# Single changes in a nanobody against a glutamine amidotransferase domain

The target was a bacterial glutamine amidotransferase domain-containing protein.

Target sequence: MNKHVLIFRHLECEGPGYLADYLDQAGIAHRLIRIDCGESAPEQLEPDVAGLVFMGGPMSVNDPLPWLNAELNLVRAAAKTGLPVLGHCLGGQIISKALGATIAPMGFREIGWHPVERCDNAAPSEWLGELPASFDAFHWHGEHFTLPTGAQHLLRSAACEHQAYALGNMLALQCHVEMTPALVHEWCRLYARELDAPTGSVQDAEAMTAGLDTKTAQLNRIADTLYGHWISRL

Starting nanobody (VHH), numbered sequentially along the chain: QWQLVESGGGLVQAGGSLRLSCTASGFDSRIISMGWYRQTAGNEREWVAFILSGGYLIYADSVKGRFTISRDNAKNTVYLQMNSLKPEDTAVYYCAAPLLIVGEGLHWGQGTPVTVSS

All structures and binding outcomes described here were predicted by computation, and none was measured.

## 1. G105I

Gly105, in the nanobody's CDR3, made only glancing contact with target Ser60 and Asp63. Changing it to isoleucine brought a large predicted loss, and the starting design remained the parent sequence. The mutant could not be placed on the target with confidence. A hydrophobic side chain that branches close to the backbone may have been a poor fit beside these polar loop residues.

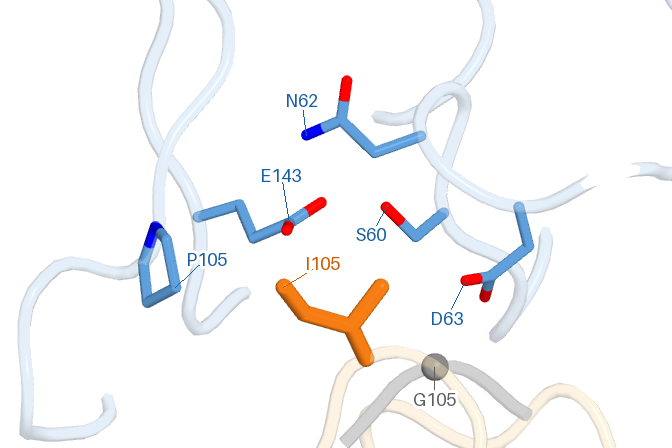
G105I near target Ser60, Asn62 and Asp63, with the old side chain in gray, the new one in orange and target residues in blue. Dashes in these pictures mark polar contacts in a single prediction; a bond that most other predictions lack is treated as absent in the text.

## 2. L52K

Leu52 in CDR2, which rested against target Asp36, was replaced with lysine. Predicted affinity was much lower, and the change was dropped. Although lysine could in principle pair with the aspartate, no reliable complex emerged. The position probably depended on the close fit of a nonpolar side chain, which a flexible, charged one could not reproduce.

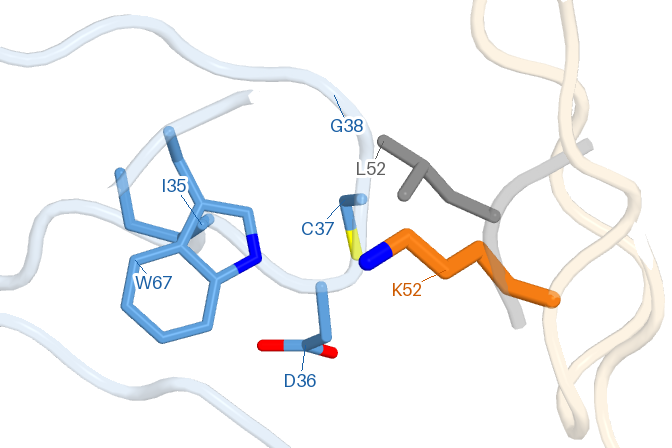
L52K beside target residues Ile35 to Gly38 and Trp67.

## 3. I58Y

Tyrosine was substituted for Ile58, a CDR2 residue lying against target Pro66. The mutant ranked lower than the parent sequence. Tyr58 kept the proline contact and reached target Trp67, while the backbone of nanobody Gly26 gained a hydrogen bond to target Arg193. However, nanobody Ile32 and Val102 lost their packing against target Leu11 and Arg109, respectively. The larger ring may have shifted the whole nanobody, costing more than it added.

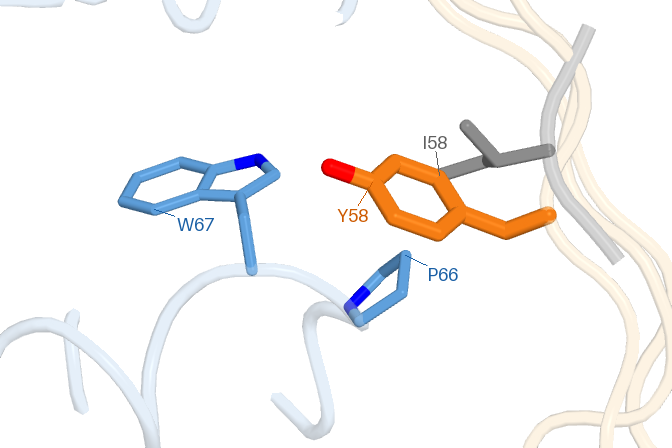
I58Y with target Pro66 and Trp67.

## 4. R30E

Arg30 in CDR1 lay against target Arg193, placing two positive charges close together. Its change to glutamate gave a predicted gain, and this mutant became the parent sequence. Glu30 made no persistent contact with the target, so the benefit probably came from removing the repulsion and making the loop more negative near Arg193.

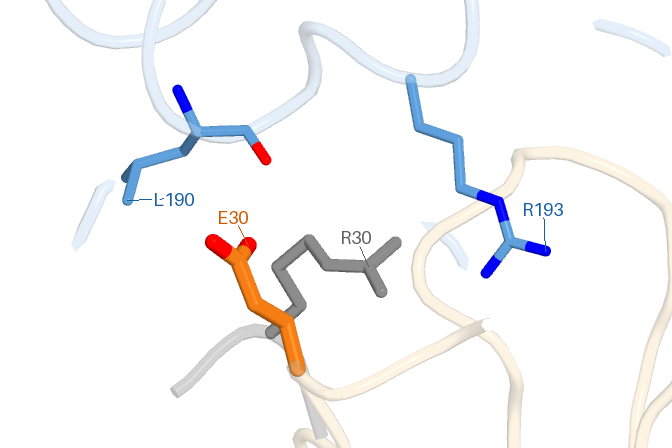
R30E with target Leu190 and Arg193.

## 5. D28N

In the new parent sequence, Asp28 of CDR1 formed a salt bridge with target Arg193. With asparagine in its place, predicted affinity was lower, so the aspartate stayed. Asn28 had no lasting partner on the target. Because the two side chains are nearly the same size and shape, the missing negative charge was the likeliest cause.

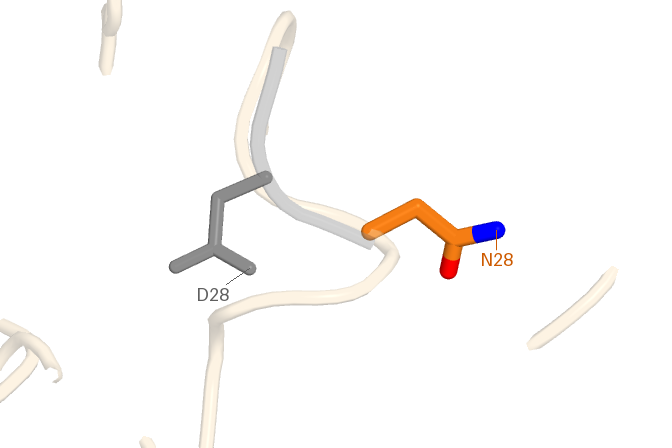
D28N, with the parent nanobody laid onto the mutant's pose and no target residue close enough to draw.

## 6. L106Y

Leu106 in CDR3 packed against target Asp63 and also hydrogen-bonded to it through the nanobody backbone. The tyrosine mutant ranked far lower and was set aside. Its position on the target was too uncertain for contacts to be assigned. One plausible explanation is that a rigid ring fitted poorly in the leucine's space and disturbed the backbone hydrogen bond as well.

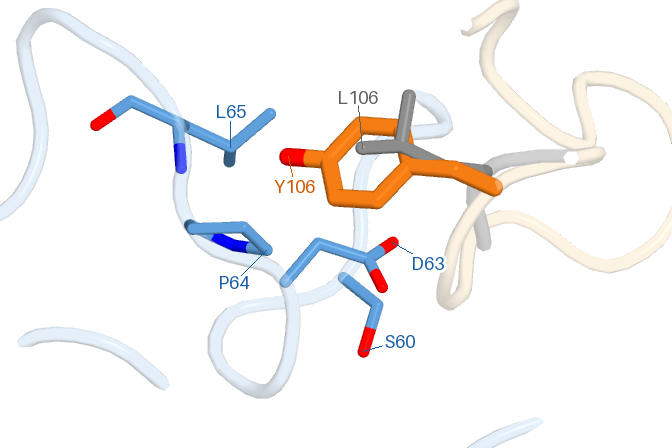
L106Y laid onto the parent's pose, near target Ser60, Asp63, Pro64 and Leu65.

## 7. L52S

Leu52, the CDR2 residue against target Asp36, was next changed to serine. A large predicted loss followed, and leucine was retained. Modeling gave no dependable binding arrangement. Serine is small and polar, and its hydroxyl group apparently could not make up for the loss of leucine's packing surface.

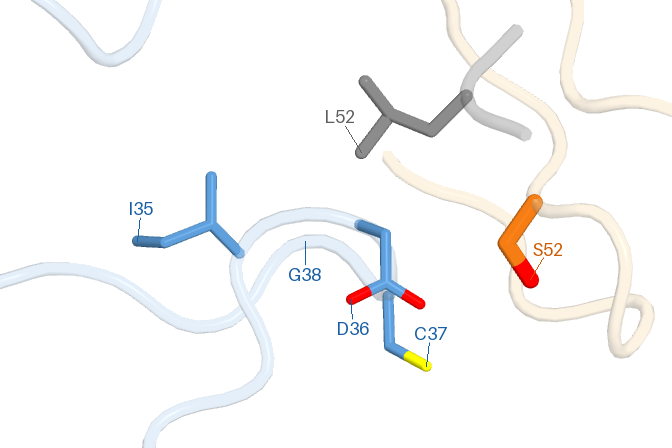
L52S beside target Ile35, Asp36, Cys37 and Gly38.

## 8. I101L

Ile101 in CDR3, in contact with target Glu194, was exchanged for its isomer leucine. This mutant ranked lower and was not kept. Leu101 touched target Glu14, Trp140, Trp187 and Tyr191, and its backbone hydrogen-bonded to Glu194.

Its CDR3 neighbors changed partners too. Leu100 moved from target Tyr191 to Glu194, while Val102 left target Pro58, packed against Ile111 and formed a backbone hydrogen bond with Gly142. Moving one methyl branch seemed to have reseated the loop in a less favorable arrangement, despite the new contacts.

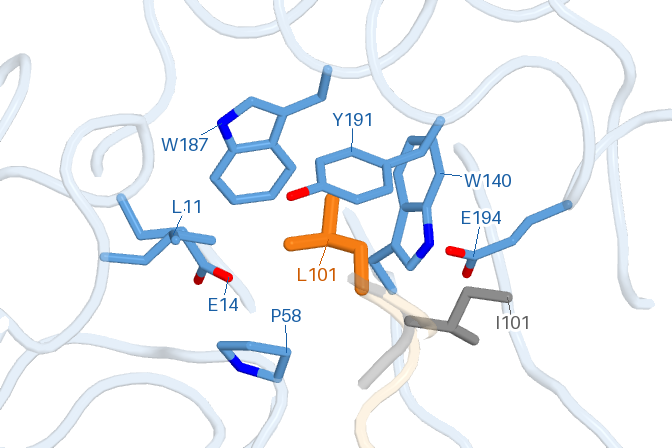
I101L, with the parent nanobody laid onto the mutant's pose, among target residues including Glu14, Trp140, Trp187, Tyr191 and Glu194.

## 9. G105S

Serine was introduced at Gly105, where CDR3 grazed target Ser60 and Asp63. Predicted affinity was higher, and G105S joined R30E in the parent sequence. Ser105 itself only brushed Asp63. Nearby, nanobody Val102 traded packing against target Arg109 for a backbone hydrogen bond to it, lost contact with target His141, and gained packing against Tyr191 and Glu194. Serine may have acted indirectly, by restricting a flexible loop to a more suitable shape.

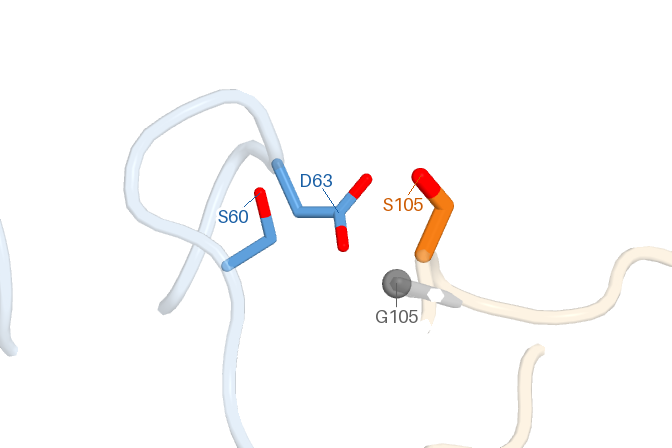
G105S with target Ser60 and Asp63.

## 10. D28Y

Asp28 of CDR1, whose backbone now hydrogen-bonded to target Arg193, was changed to tyrosine. The result was a predicted loss, leaving the parent sequence as it was. Tyr28 held no stable contact. Nanobody Glu30 instead packed against Arg193 and formed a salt bridge with it, and Val102 regained its contact with target His141. These additions apparently did not compensate, and, as with asparagine, the result suggested a preference for an acidic residue at position 28.

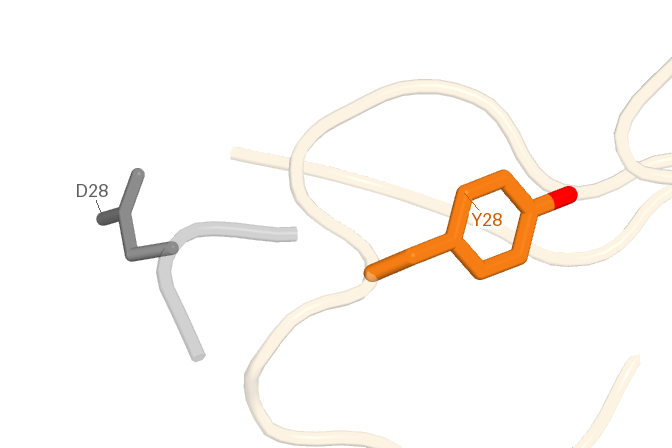
D28Y, with the parent nanobody laid onto the mutant's pose and no target residue near enough to show.

## 11. G103R

Gly103 in CDR3 shared a backbone-to-backbone hydrogen bond with target Pro58. When it became arginine, predicted affinity fell sharply, and the change was discarded. Arg103 packed against target Pro58, Trp140 and Glu194 and formed a salt bridge with Glu194, but the backbone bond was gone.

Elsewhere in CDR3, Ile101 shifted from target Glu194 to Arg193, and Glu104 met target Gly142. Val102 lost its packing against target Pro58 and its hydrogen bond to Arg109. The new charge pair may have pulled the loop out of position.

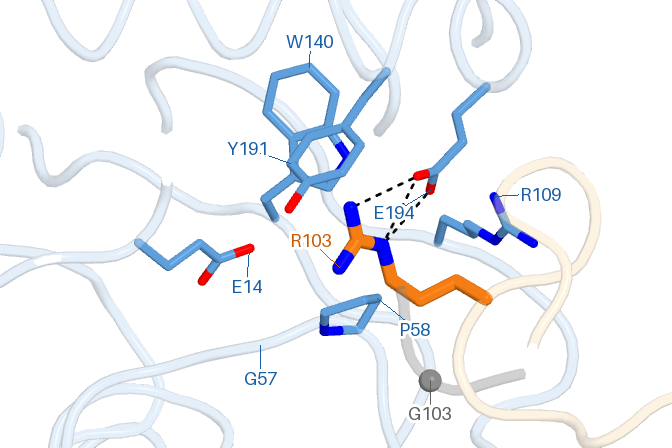
G103R among target residues including Pro58, Arg109, Trp140 and Glu194.

## 12. L52D

Aspartate replaced Leu52 at the contact between CDR2 and target Asp36. The mutant ranked far below the parent sequence, and no trustworthy complex was obtained. Repulsion between the two aspartates could have contributed. Yet positive, neutral polar and negative replacements had all fared badly, which pointed to lost nonpolar packing as the shared cause.

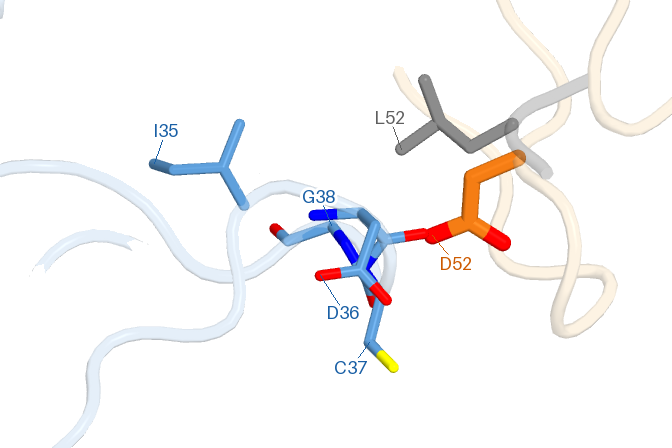
L52D beside the target loop from Ile35 to Gly38.

## 13. L106H

Leu106 of CDR3, which engaged target Asp63 through packing and a backbone hydrogen bond, was changed to histidine. The predicted loss was large, so leucine stayed. Histidine can hydrogen-bond to aspartate, but this mutant had no well-defined placement on the target. Together with the tyrosine result, this suggested that the site suited an aliphatic side chain better than a flat, more polar ring.

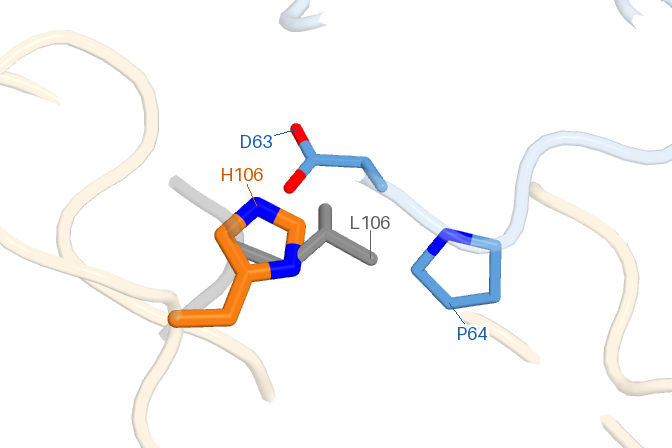
L106H with target Asp63 and Pro64.

## 14. P98L

Pro98, near the start of CDR3, had no consistent contact with the target. The leucine mutant ranked higher and became the parent sequence, now carrying R30E, P98L and G105S. Leu98 reached target Met59, and nanobody Val102 again packed against target His141. The hydrophobic contact between leucine and methionine was a likely source of the predicted gain, although releasing proline's backbone constraint may also have helped.

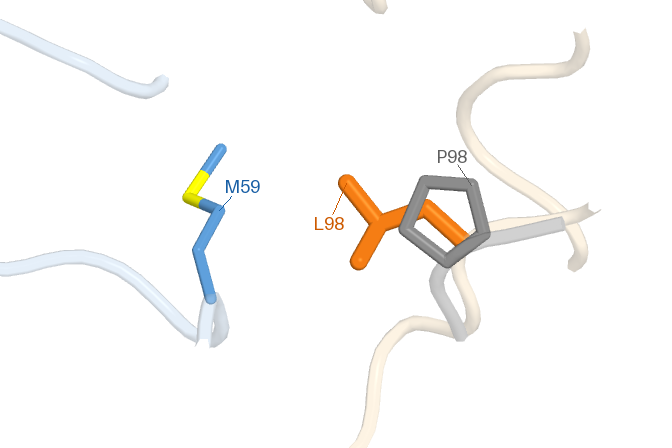
P98L with target Met59.

## 15. E104Q

Glu104 in CDR3 lay in light contact with target Pro58, Ser60, Asp63 and Arg109. Changing it to glutamine left predicted affinity about the same, and the parent sequence was kept. Gln104 still skimmed the first three residues but no longer reached Arg109. The charge of this loosely engaged side chain seemed to matter little overall.

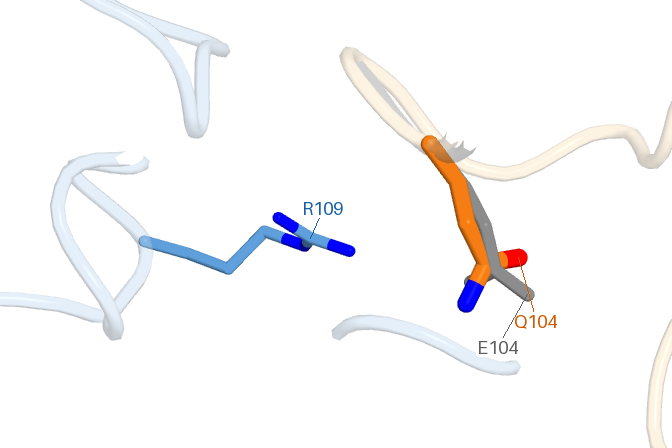
E104Q with target Arg109.

## 16. G103M

Methionine was placed at Gly103, where the CDR3 backbone hydrogen-bonded to that of target Pro58. The mutant ranked about level with the parent sequence and was not adopted. Met103 preserved the bond and packed against target Cys89, Gln93, His141, Gly142 and Glu143. The contacts did not explain why this extra packing brought no advantage. They did suggest that there was room for a long side chain, and that arginine's difficulty had lain in its charge or the loop rearrangement.

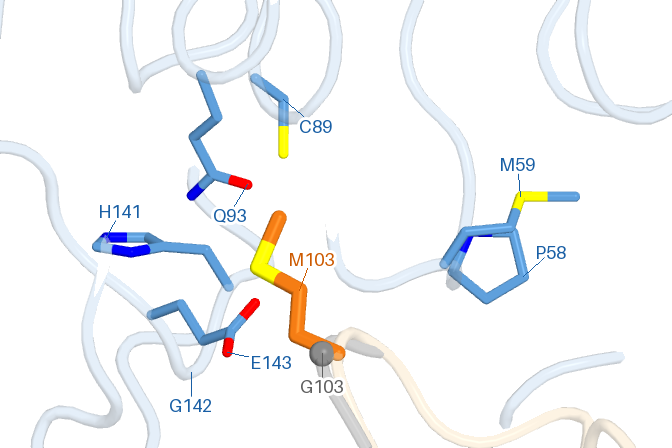
G103M among target residues including Pro58, Cys89, Gln93 and His141 to Glu143.

## 17. S105H

Ser105 of CDR3, in marginal contact with target Asp63, was changed to histidine. There was no clear predicted gain or loss, and serine remained. His105 packed against Asp63 and hydrogen-bonded to it, perhaps only repaying the cost of displacing water from these polar groups. Since histidine was tolerated, isoleucine's poor result here more likely reflected its branching or hydrophobicity than its size alone.

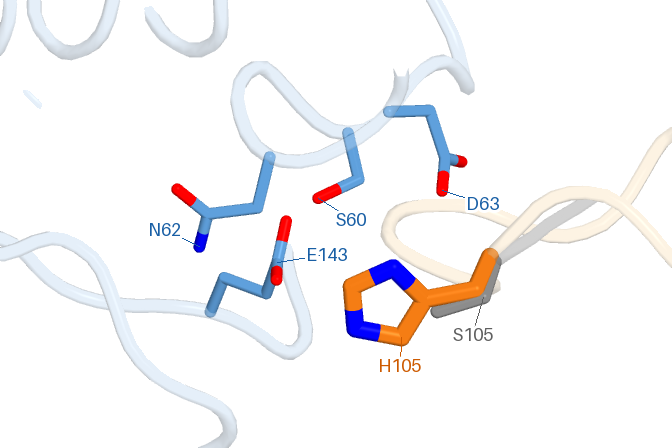
S105H with target Ser60, Asn62, Asp63 and Glu143.

## The final design

The best design overall was mutant 14, which combined R30E, P98L and G105S. It ranked far higher than the starting design, and its interface was predicted with confidence.

Final sequence: QWQLVESGGGLVQAGGSLRLSCTASGFDSEIISMGWYRQTAGNEREWVAFILSGGYLIYADSVKGRFTISRDNAKNTVYLQMNSLKPEDTAVYYCAALLLIVGESLHWGQGTPVTVSS

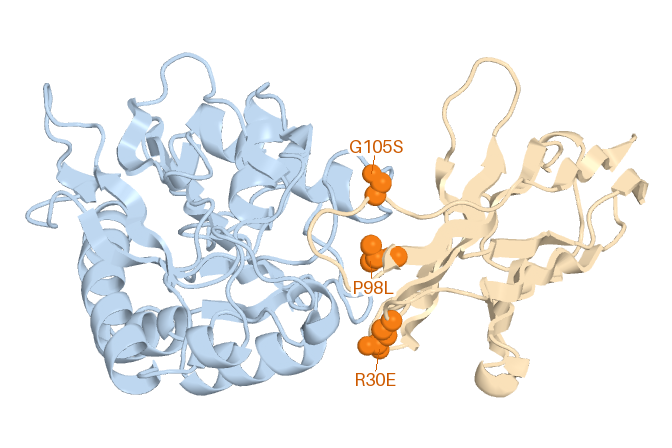
The whole final complex, with the target in pale blue, the nanobody in pale orange and the side chains changed by R30E, P98L and G105S as orange spheres.

## What the predictions favored

CDR3 carried much of the modeled interface through aliphatic side chains and backbone hydrogen bonds. Leu98 met target Met59, Leu100 met target Leu190 and Tyr191, and Ile101 met target Glu194. Val102 sat among target Pro58, Trp140, His141, Tyr191 and Glu194, with its backbone bonded to Arg109 and Glu194. The backbones of nanobody Gly103 and Leu106 were bonded to target Pro58 and Asp63, respectively.

Around this loop, nanobody Tyr37 and Trp108 covered target Pro64, while Trp47, Phe50 and Ile58 surrounded target Pro66. Nanobody Ile32, Leu52 and Tyr56 rested against target Leu11, Asp36 and Cys37, respectively. Many of these positions were never varied, so their importance was inferred from contacts alone.

Among the nanobody residues compared, the predictions favored leucine at 52, 98 and 106, isoleucine at 58 and 101, and acidic residues at 28 and 30, near target Arg193. Position 105 did best with polar serine or histidine, position 104 accepted glutamate or glutamine, and position 103 accepted glycine or methionine, both of which kept the backbone bond to target Pro58.

The predictions argued against arginine at 30 or 103, loss of the negative charge at 28, polar or charged residues at 52, the aromatic rings tried at 58 and 106, and isoleucine at 105. Changes that made new contacts by displacing established ones often ranked lower, so the predictions favored relieving repulsion and adding packing while keeping CDR3 seated against target Pro58.